Interviewer: One residue stands out at this site: a leucine in a loop, right beside a glutamate. It belongs to G patch domain-containing protein 11-like from the fly Rhagoletis pomonella, and the binder is a nanobody. Here are the two chains.
Target: ADERFAIGALKRCQLTCETIDVENGIKEPELSWFWPERESNLSEEANEAPEDIAIADDISDEEEFTPIEKLEMLTSYLRTSYKFCFWCGVHYKDQEDMSTNCPGEARDDH
Starting nanobody: QVQLQESGGGLVQAGGSLRLSCAASGSDIANYPVGWYRQAPGKQREFVAISLIVLDFYAGSVKGRFTISRDNAKNTVYLQMNSLEPEDTAVYYCNVVIGRTNYWGQGTQVTVSA

Predicted structure:
């Protein structure tokens, strides 16, 4: 239950993160999963014959974190980098504004 | 080609402290994500702590007890482990992400006795 919610929320948070990062001049995510999963590499679209072309994008770092951990890390990243609370949907003016007006870091605080 | 060497592991009583070191050679790791992971016998490797450019982040089970830090002049990352518990017993691995490649050290054993 909580894990399923986290997977869905993570996908939305990744979209938000990419949008804000790009707006601020960031060209690539610090960790690959900070942004949404992109369309698969060329090999997926064509066929399943042996791929001598370009295999593979190497997305093994997903196995290092649970969906809940990813969501917590990404929401923390947005708060730290941009004073943005994913749960409120609010860009706060500065740290003091966020401390005063945001109910807390976690989903359950909202 | 970066090489990572962990050190600082050992045997310690519950409630004790250890500081792990991860010394890097072959590449400067100052601007790349560096993390600590651990694996207990018969379990999957799990995340412990990671140092990103803008923040450090910790697994819930170690938050408040472990601290990751960097000494860029020595090209080294540390994990200070306080209030150790028997469930912290594991081999601890250092990891750096350069480009899209993960580099791992060989690990250092930490054993926490009751």
């Amino acid at each position: 239950a909580d894990e399923r919610f986290a997977i869905g929320a993570l996908k939305r948070c990744q979209l938000t993160c990419e949008t804000i990062d790009v707006e601020n001049g960031i060209k690539e995510p610090e960790l690959s999963w900070f942004w949404p999963e992109r369309e698969s590499n060329l090999s997926e679209e064509a066929n399943e014959a042996p791929e001598d072309i370009a295999i593979a994008d190497d997305i093994s770092d997903e196995e290092e974190f649970t969906p809940i951990e990813k969501l917590e890390m990404l929401t923390s990243y947005l708060r730290t980098s941009y004073k943005f609370c994913f749960w409120c949907g609010v860009h706060y003016k500065d740290q003091e504004d966020m401390s005063t007006n945001c109910p807390g870091e976690a989903r359950d605080d909202h | 080609q970066v090489q990572l060497q962990e050190s600082g592991g050992g045997l310690v009583q519950a409630g004790g402290s250890l500081r792990l070191s991860c010394a890097a050679s072959g590449s400067d790791i100052a601007n790349y994500p560096v993390g600590w992971y651990r694996q207990a016998p018969g379990k999957q490797r799990e995340f412990v702590a990671i140092s990103l450019i803008v923040l450090d982040f910790y697994a819930g089970s170690v938050k408040g007890r472990f601290t990751i830090s960097r000494d860029n002049a020595k090209n080294t990352v540390y994990l200070q482990m306080n209030s150790l518990e028997p469930e912290d017993t594991a081999v601890y691995y250092c990891n750096v992400v350069i480009g899209r490649t993960n580099y791992w050290g060989q690990g250092t054993q930490v054993t926490v006795s009751a």
What does the nanobody do with that leucine?

Designer: The leucine is the target's L31, and the binder holds it with P33 in CDR1 and L52 in CDR2. Both also touch the target's E30. Further along CDR2, I50 and F57 rest on M73, while L55 sits against S76 and Y77. From the framework, R45 forms a salt bridge with E64. I number residues straight along each chain. Structures and outcomes here are all computed, not measured: a prediction model expects these effects, and real binding may differ.

Interviewer: The first step puts an acid in CDR2: L55E. Is it favourable or unfavourable for binding?

Designer: Unfavourable, by prediction; the template stays as it is. L55 rests on the target's S76 and Y77. E55 gains hydrogen bonds to S76 and T80 but loses Y77, and F57 and W104 each lose a glutamate contact. The likely reason is that a charged side chain replaces a greasy one beside an aromatic ring.

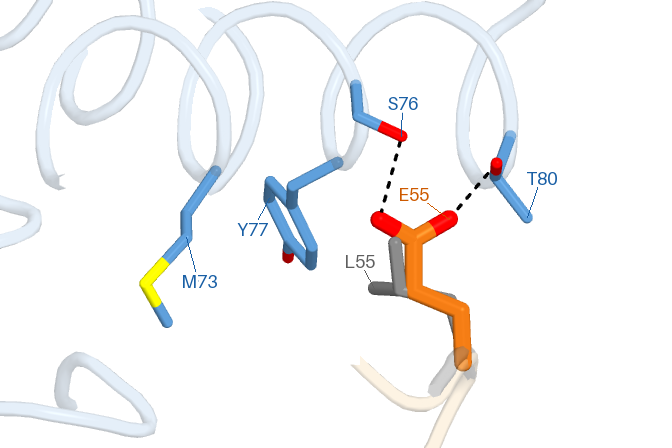
L55E beside target residues M73, S76, Y77 and T80, with the old side chain gray, the new one orange and the target blue. In every panel, a dashed line is a polar contact in that particular model; the description keeps to bonds found in a majority of the models.

Interviewer: Next, two mutations in CDR3 together, T101V and N102A. Which is stronger, the variant or the template?

Designer: The variant is predicted to bind more strongly, so both mutations enter the template. The contacts don't really say why. T101 has no steady contact before or after, and N102 only grazes the target's S60, a touch A102 gives up. Nearby, V97 now reaches D61. The two changes arrive together, so neither earns the credit alone.

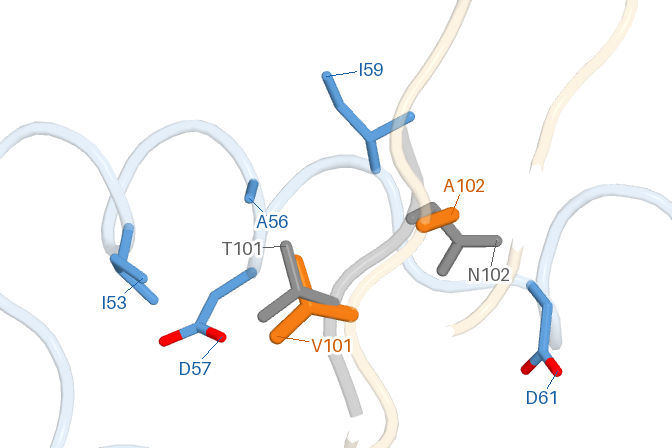
T101V and N102A, with the old binder laid onto the new pose, near target residues I59 and D61.

Interviewer: Now CDR2 again: I50V with L52Y. Does this variant retain less affinity than the template?

Designer: Yes, far less, according to the prediction, and the template is unchanged. I50 touches L31 and M73; L52 touches E30, L31, F34 and M73. With V50 and Y52 the model can't settle on a convincing placement, so there are no new contacts to read. Perhaps this greasy patch is sensitive to side-chain size, but the pair doesn't show which mutation does the harm.

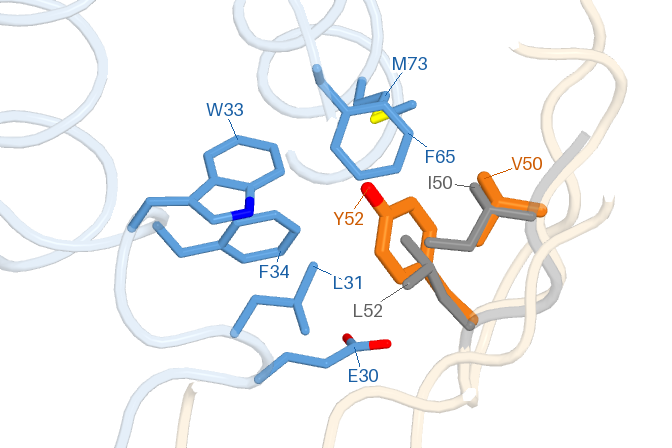
I50V and L52Y beside target residues E30, L31, F34, F65 and M73.

Interviewer: I'm deciding whether to order the variant with I53K in CDR2 and A102W in CDR3. Better or worse than the template?

Designer: About the same, as modelled, so the template stands. K53 keeps the backbone hydrogen bond to E30 but loses the side-chain contact I53 has there. W102 gains D61, E64 and F65, where A102 has no steady contact. Meanwhile V97 lets go of L31 and D61. Gains and losses may simply offset each other.

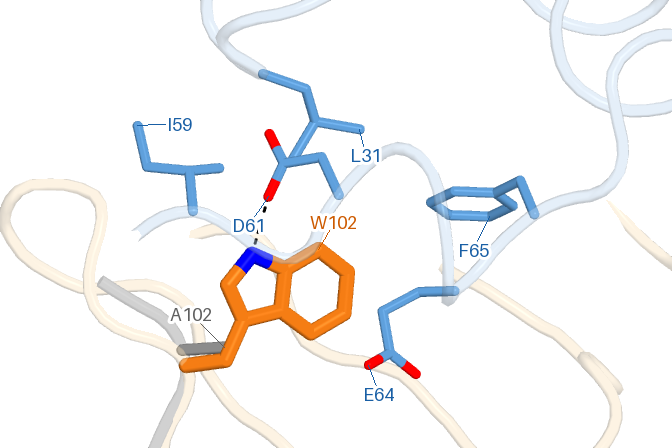
A102W beside target residues L31, I59, D61, E64 and F65.

Interviewer: Two aromatic swaps in CDR3, then: V97F and Y103F. Do they compromise binding?

Designer: No, predicted binding is intact, though no stronger, and the template doesn't move. F97 keeps V97's contacts with L31 and D61 and adds E64. Position 103 has no steady contact either way. The larger ring seems to fit at 97 without paying for itself, at least in this pairing.

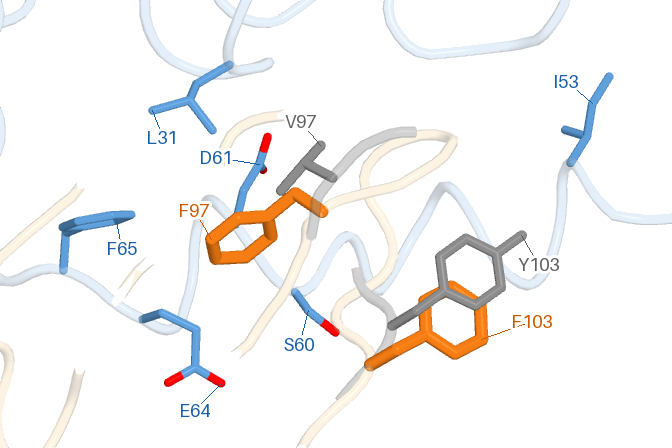
V97F and Y103F beside target residues L31, S60, D61, E64 and F65.

Interviewer: Back to the leucine, with a trim in CDR1: P33A on its own. Favourable or unfavourable?

Designer: Neither; it's predicted to be neutral, and P33 stays in the template. P33 touches both E30 and L31, while A33 keeps only E30. Losing that one contact with L31 appears affordable, perhaps because the side chain is small to begin with.

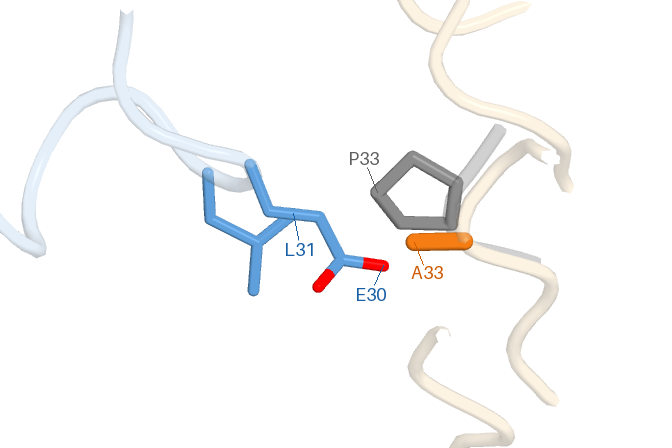
P33A beside target residues E30 and L31.

Interviewer: The same position gets an acid, P33E, along with L52V in CDR2. Which ranks higher, this variant or the template?

Designer: The template, by a wide margin in the predictions, and it carries on. P33 and L52 share E30 and L31, and L52 also reaches F34 and M73. With both replaced, the model finds no placement it trusts. E33 would bring a negative charge towards E30, a plausible source of repulsion, but V52 changes at the same time, so the blame can't be assigned.

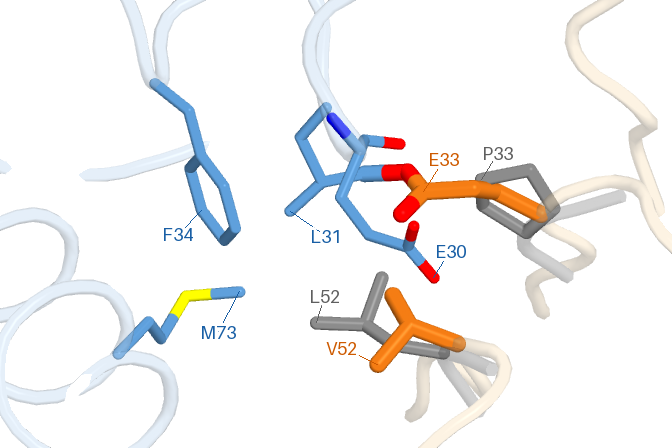
P33E and L52V beside target residues E30, L31, F34 and M73.

Interviewer: I50L and I53V are gentler swaps, both in CDR2. Does the variant hold less affinity than the template?

Designer: Yes, much less is expected, and the template keeps both isoleucines. V53 retains everything I53 does at E30. L50, though, loses M73 and only brushes L31 and F65. Around it, L52 also loses M73, F57 loses E72 and V97 loses D61. The contacts point towards position 50, where leucine's different shape may fit poorly, but the pair doesn't prove it.

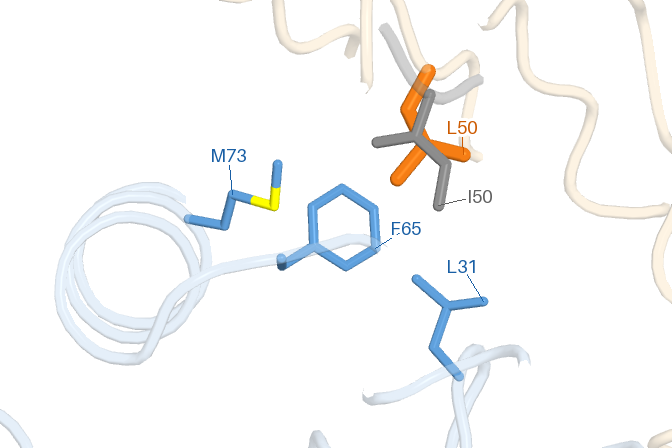
I50L beside target residues L31, F65 and M73.

Interviewer: In CDR3, A102V comes alone. If I order it, is binding better or worse than with the template?

Designer: Neither; the prediction puts it level, so A102 remains. V102 gains a backbone-to-backbone hydrogen bond with D58 and rests on D58, S60 and D61, where A102 has nothing steady. The contact list looks richer, yet no benefit is predicted, and the contacts don't explain why.

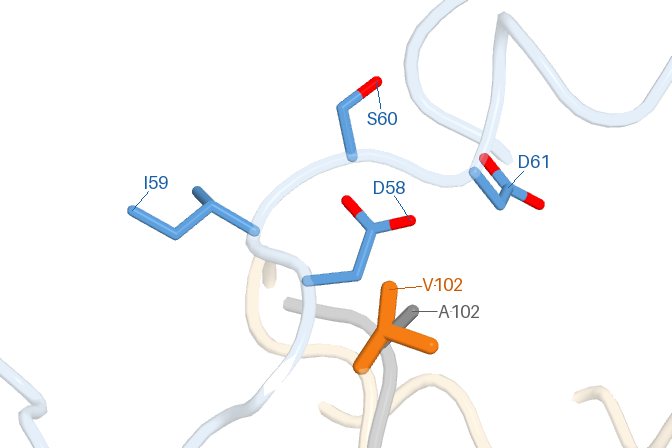
A102V beside target residues D58, I59, S60 and D61.

Interviewer: F57Y in CDR2 adds a hydroxyl, and Y103R in CDR3 adds a charge. Do they compromise binding together?

Designer: Yes, the predicted binding is weaker, and the template is kept. Y57 holds on to E72 and M73 and even gains a hydrogen bond to E72. R103, like Y103, has no steady contact. The one listed loss is V97's touch on D61, which hardly accounts for the result, and the pair leaves the cause open.

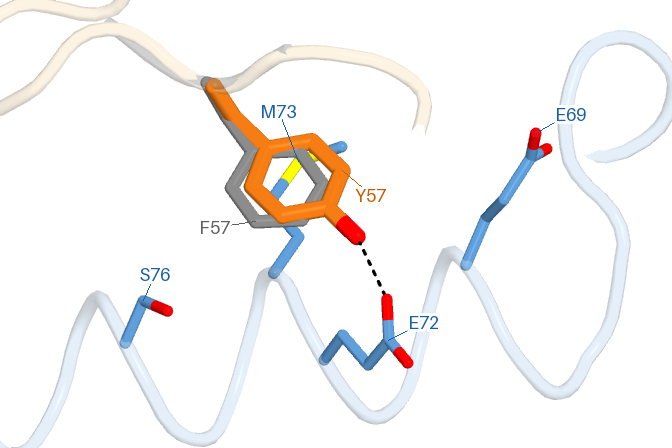
F57Y beside target residues E69, E72, M73 and S76.

Interviewer: What about leucine at two places facing E30: P33L in CDR1 and I53L in CDR2? Favourable or not?

Designer: Unfavourable, and strongly so in the predictions; the template stays. P33 touches E30 and L31, and I53 both touches E30 and hydrogen-bonds to it through its backbone. With two leucines, the model no longer gives a reliable placement. The bulkier L33 may crowd the loop, but nothing here separates it from L53.

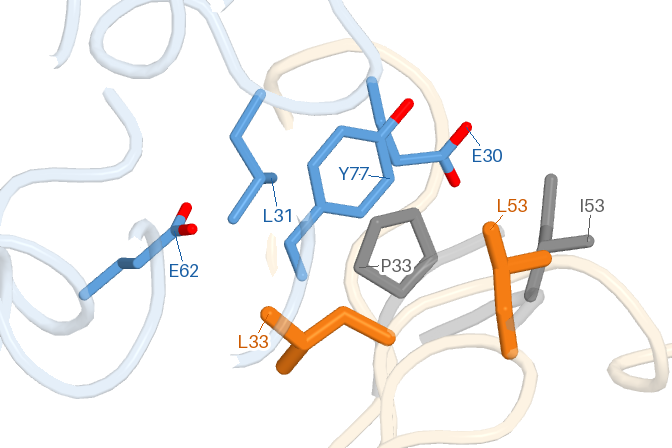
P33L and I53L beside target residues E30 and L31.

Interviewer: Position 53 again, alone this time: I53R. Which binds more strongly, variant or template?

Designer: The variant, by prediction, so R53 joins the template. The backbone hydrogen bond to E30 survives, while I53's side-chain contact drops off the list. A positive charge near an acidic residue could help, but no salt bridge appears, so that remains an inference. K53 came out level, though alongside W102.

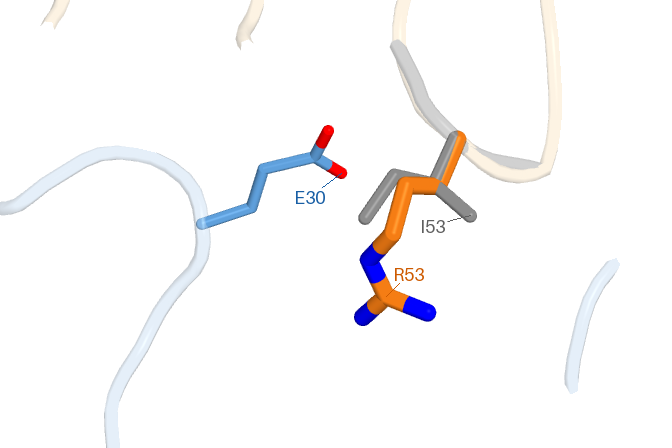
I53R beside target residue E30.

Interviewer: The next step takes that charge away with R53A and adds A102L in CDR3. Does it retain less affinity than the new template?

Designer: No, about the same is predicted, and the template holds. A53 keeps the backbone hydrogen bond to E30. L102 rests on S60 and D61 but loses A102's backbone bond to S60, and V97 loses L31 and D61. L102 might be covering for the lost arginine, or R53 might matter less than it seems; the pair can't say.

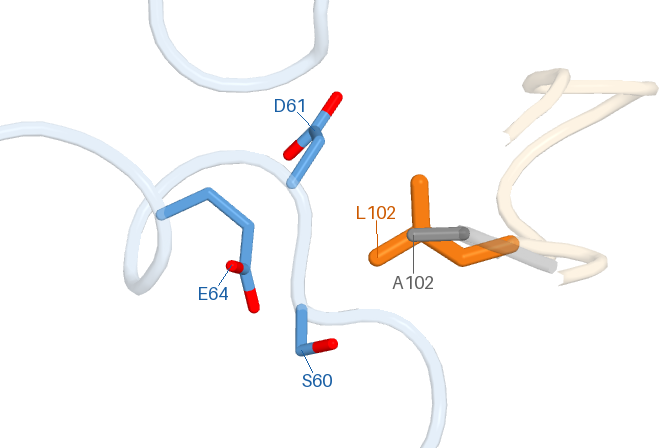
A102L beside target residues S60, D61 and E64.

Interviewer: I'm weighing an order with P33H in CDR1 and V101Q in CDR3. Better or worse than the template?

Designer: Much worse, if the model is right, so the template is untouched. H33 keeps E30 and L31 and adds a hydrogen bond to E30, and R53 now forms a salt bridge there too. Against that, Q101 loses V101's contact with D58, Y37 loses F65, and V97 loses L31 and D61. Extra polar bonds apparently don't make up for the lost packing, whichever mutation is responsible.

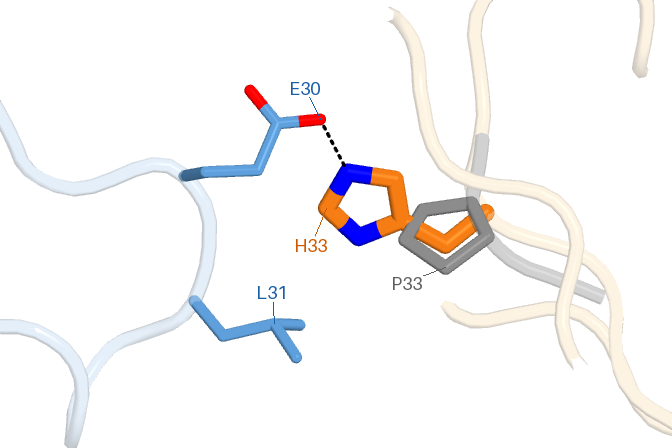
P33H beside target residues E30 and L31.

Interviewer: V97I and R100Y, both in CDR3: do they compromise binding?

Designer: They don't; they're predicted to strengthen it, and both enter the template. I97 keeps V97's contacts with L31 and D61. R100 has a salt bridge with E28 and touches P29, S32 and I59. Y100 gives up the salt bridge, but its side chain hydrogen-bonds to the backbone of P29, and it also covers L31 and D61. A broad aromatic ring probably suits this mixed surface, though I97 may contribute.

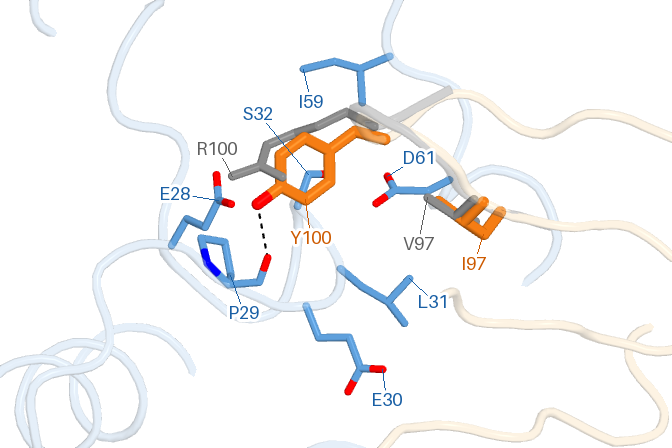
V97I and R100Y beside target residues E28, P29, L31, S32, I59 and D61.

Interviewer: Next, R53H in CDR2 with A102K in CDR3. Favourable or unfavourable?

Designer: Unfavourable, on the model's ranking, and the template remains. H53 keeps its backbone bond to E30 but not R53's side-chain contact. K102 gains a salt bridge with E64, while R45 loses its own to the same residue. One likely reading is that the new charge merely replaces the old, and I97 loses L31 and D61 besides.

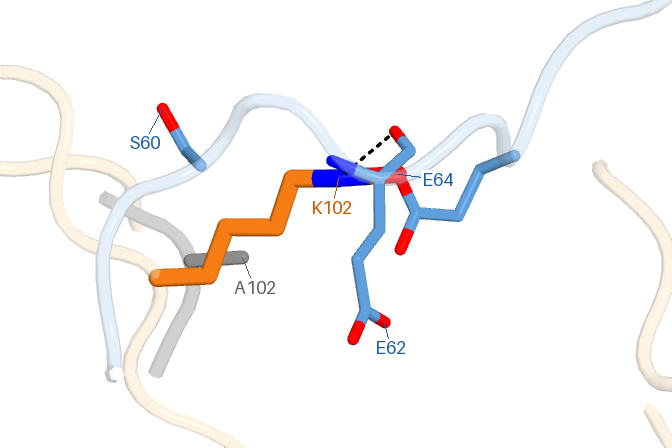
A102K beside target residues S60, E62 and E64.

Interviewer: And L55K in CDR2 with A102S in CDR3: which is stronger, this or the template?

Designer: The template, in the predictions, so it stands. K55 hydrogen-bonds to S76 and touches T80, but Y77 is lost. S102 keeps the backbone bond to S60 and adds a hydrogen bond to E64. Elsewhere I50 and L52 let go of M73, and F57 of E72. Swapping grease for charge at 55 is a plausible cause, though not an isolated one.

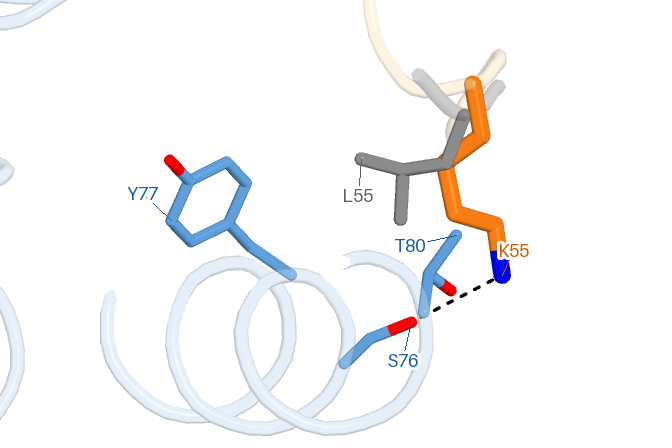
L55K beside target residues S76, Y77 and T80.

Interviewer: So which design comes out on top?

Designer: The template with R53, I97, Y100, V101 and A102, predicted to bind far better than the starting nanobody.
Final nanobody: QVQLQESGGGLVQAGGSLRLSCAASGSDIANYPVGWYRQAPGKQREFVAISLRVLDFYAGSVKGRFTISRDNAKNTVYLQMNSLEPEDTAVYYCNVIIGYVAYWGQGTQVTVSA

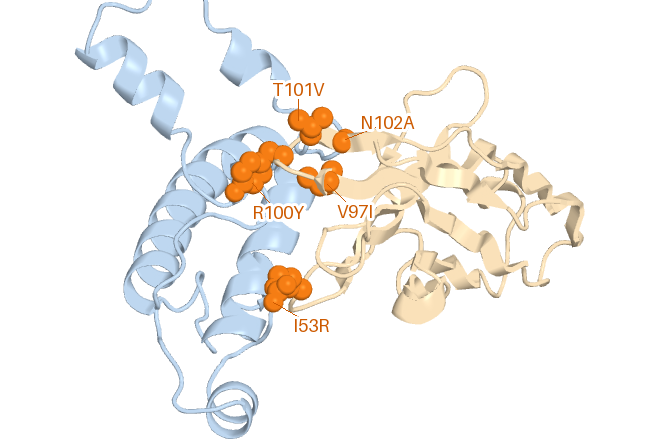
The whole final complex, with the target pale blue, the binder pale orange and the side chains that differ from the start as orange spheres.

Interviewer: What does this target want from a binder, then?

Designer: The predictions favor a greasy CDR2 core: I50, L52, L55 and F57 against L31, M73, S76 and Y77. Every replacement tried there ranks lower, but only L55E was tested alone. At 33, keep the side chain small: alanine is tolerated, while the pairs containing glutamate, leucine or histidine all fall far behind. At 53, arginine beside E30 looks best, with some doubt, since alanine paired with L102 draws level.

In CDR3, a branched aliphatic at 97 and tyrosine at 100 suit L31 and its surroundings, though they were only credited as a pair. Valine at 101 touches D58, and the pair that replaced it with glutamine did badly. At 102, alanine is enough: larger greasy residues bring no predicted gain, and lysine and serine appear only in weaker pairs. Keep R45 for E64.

What to avoid is charge in place of grease at 55, and trusting a new hydrogen bond or salt bridge by itself. Several variants gain one and still rank lower, often while contacts with L31, D61 or M73 disappear.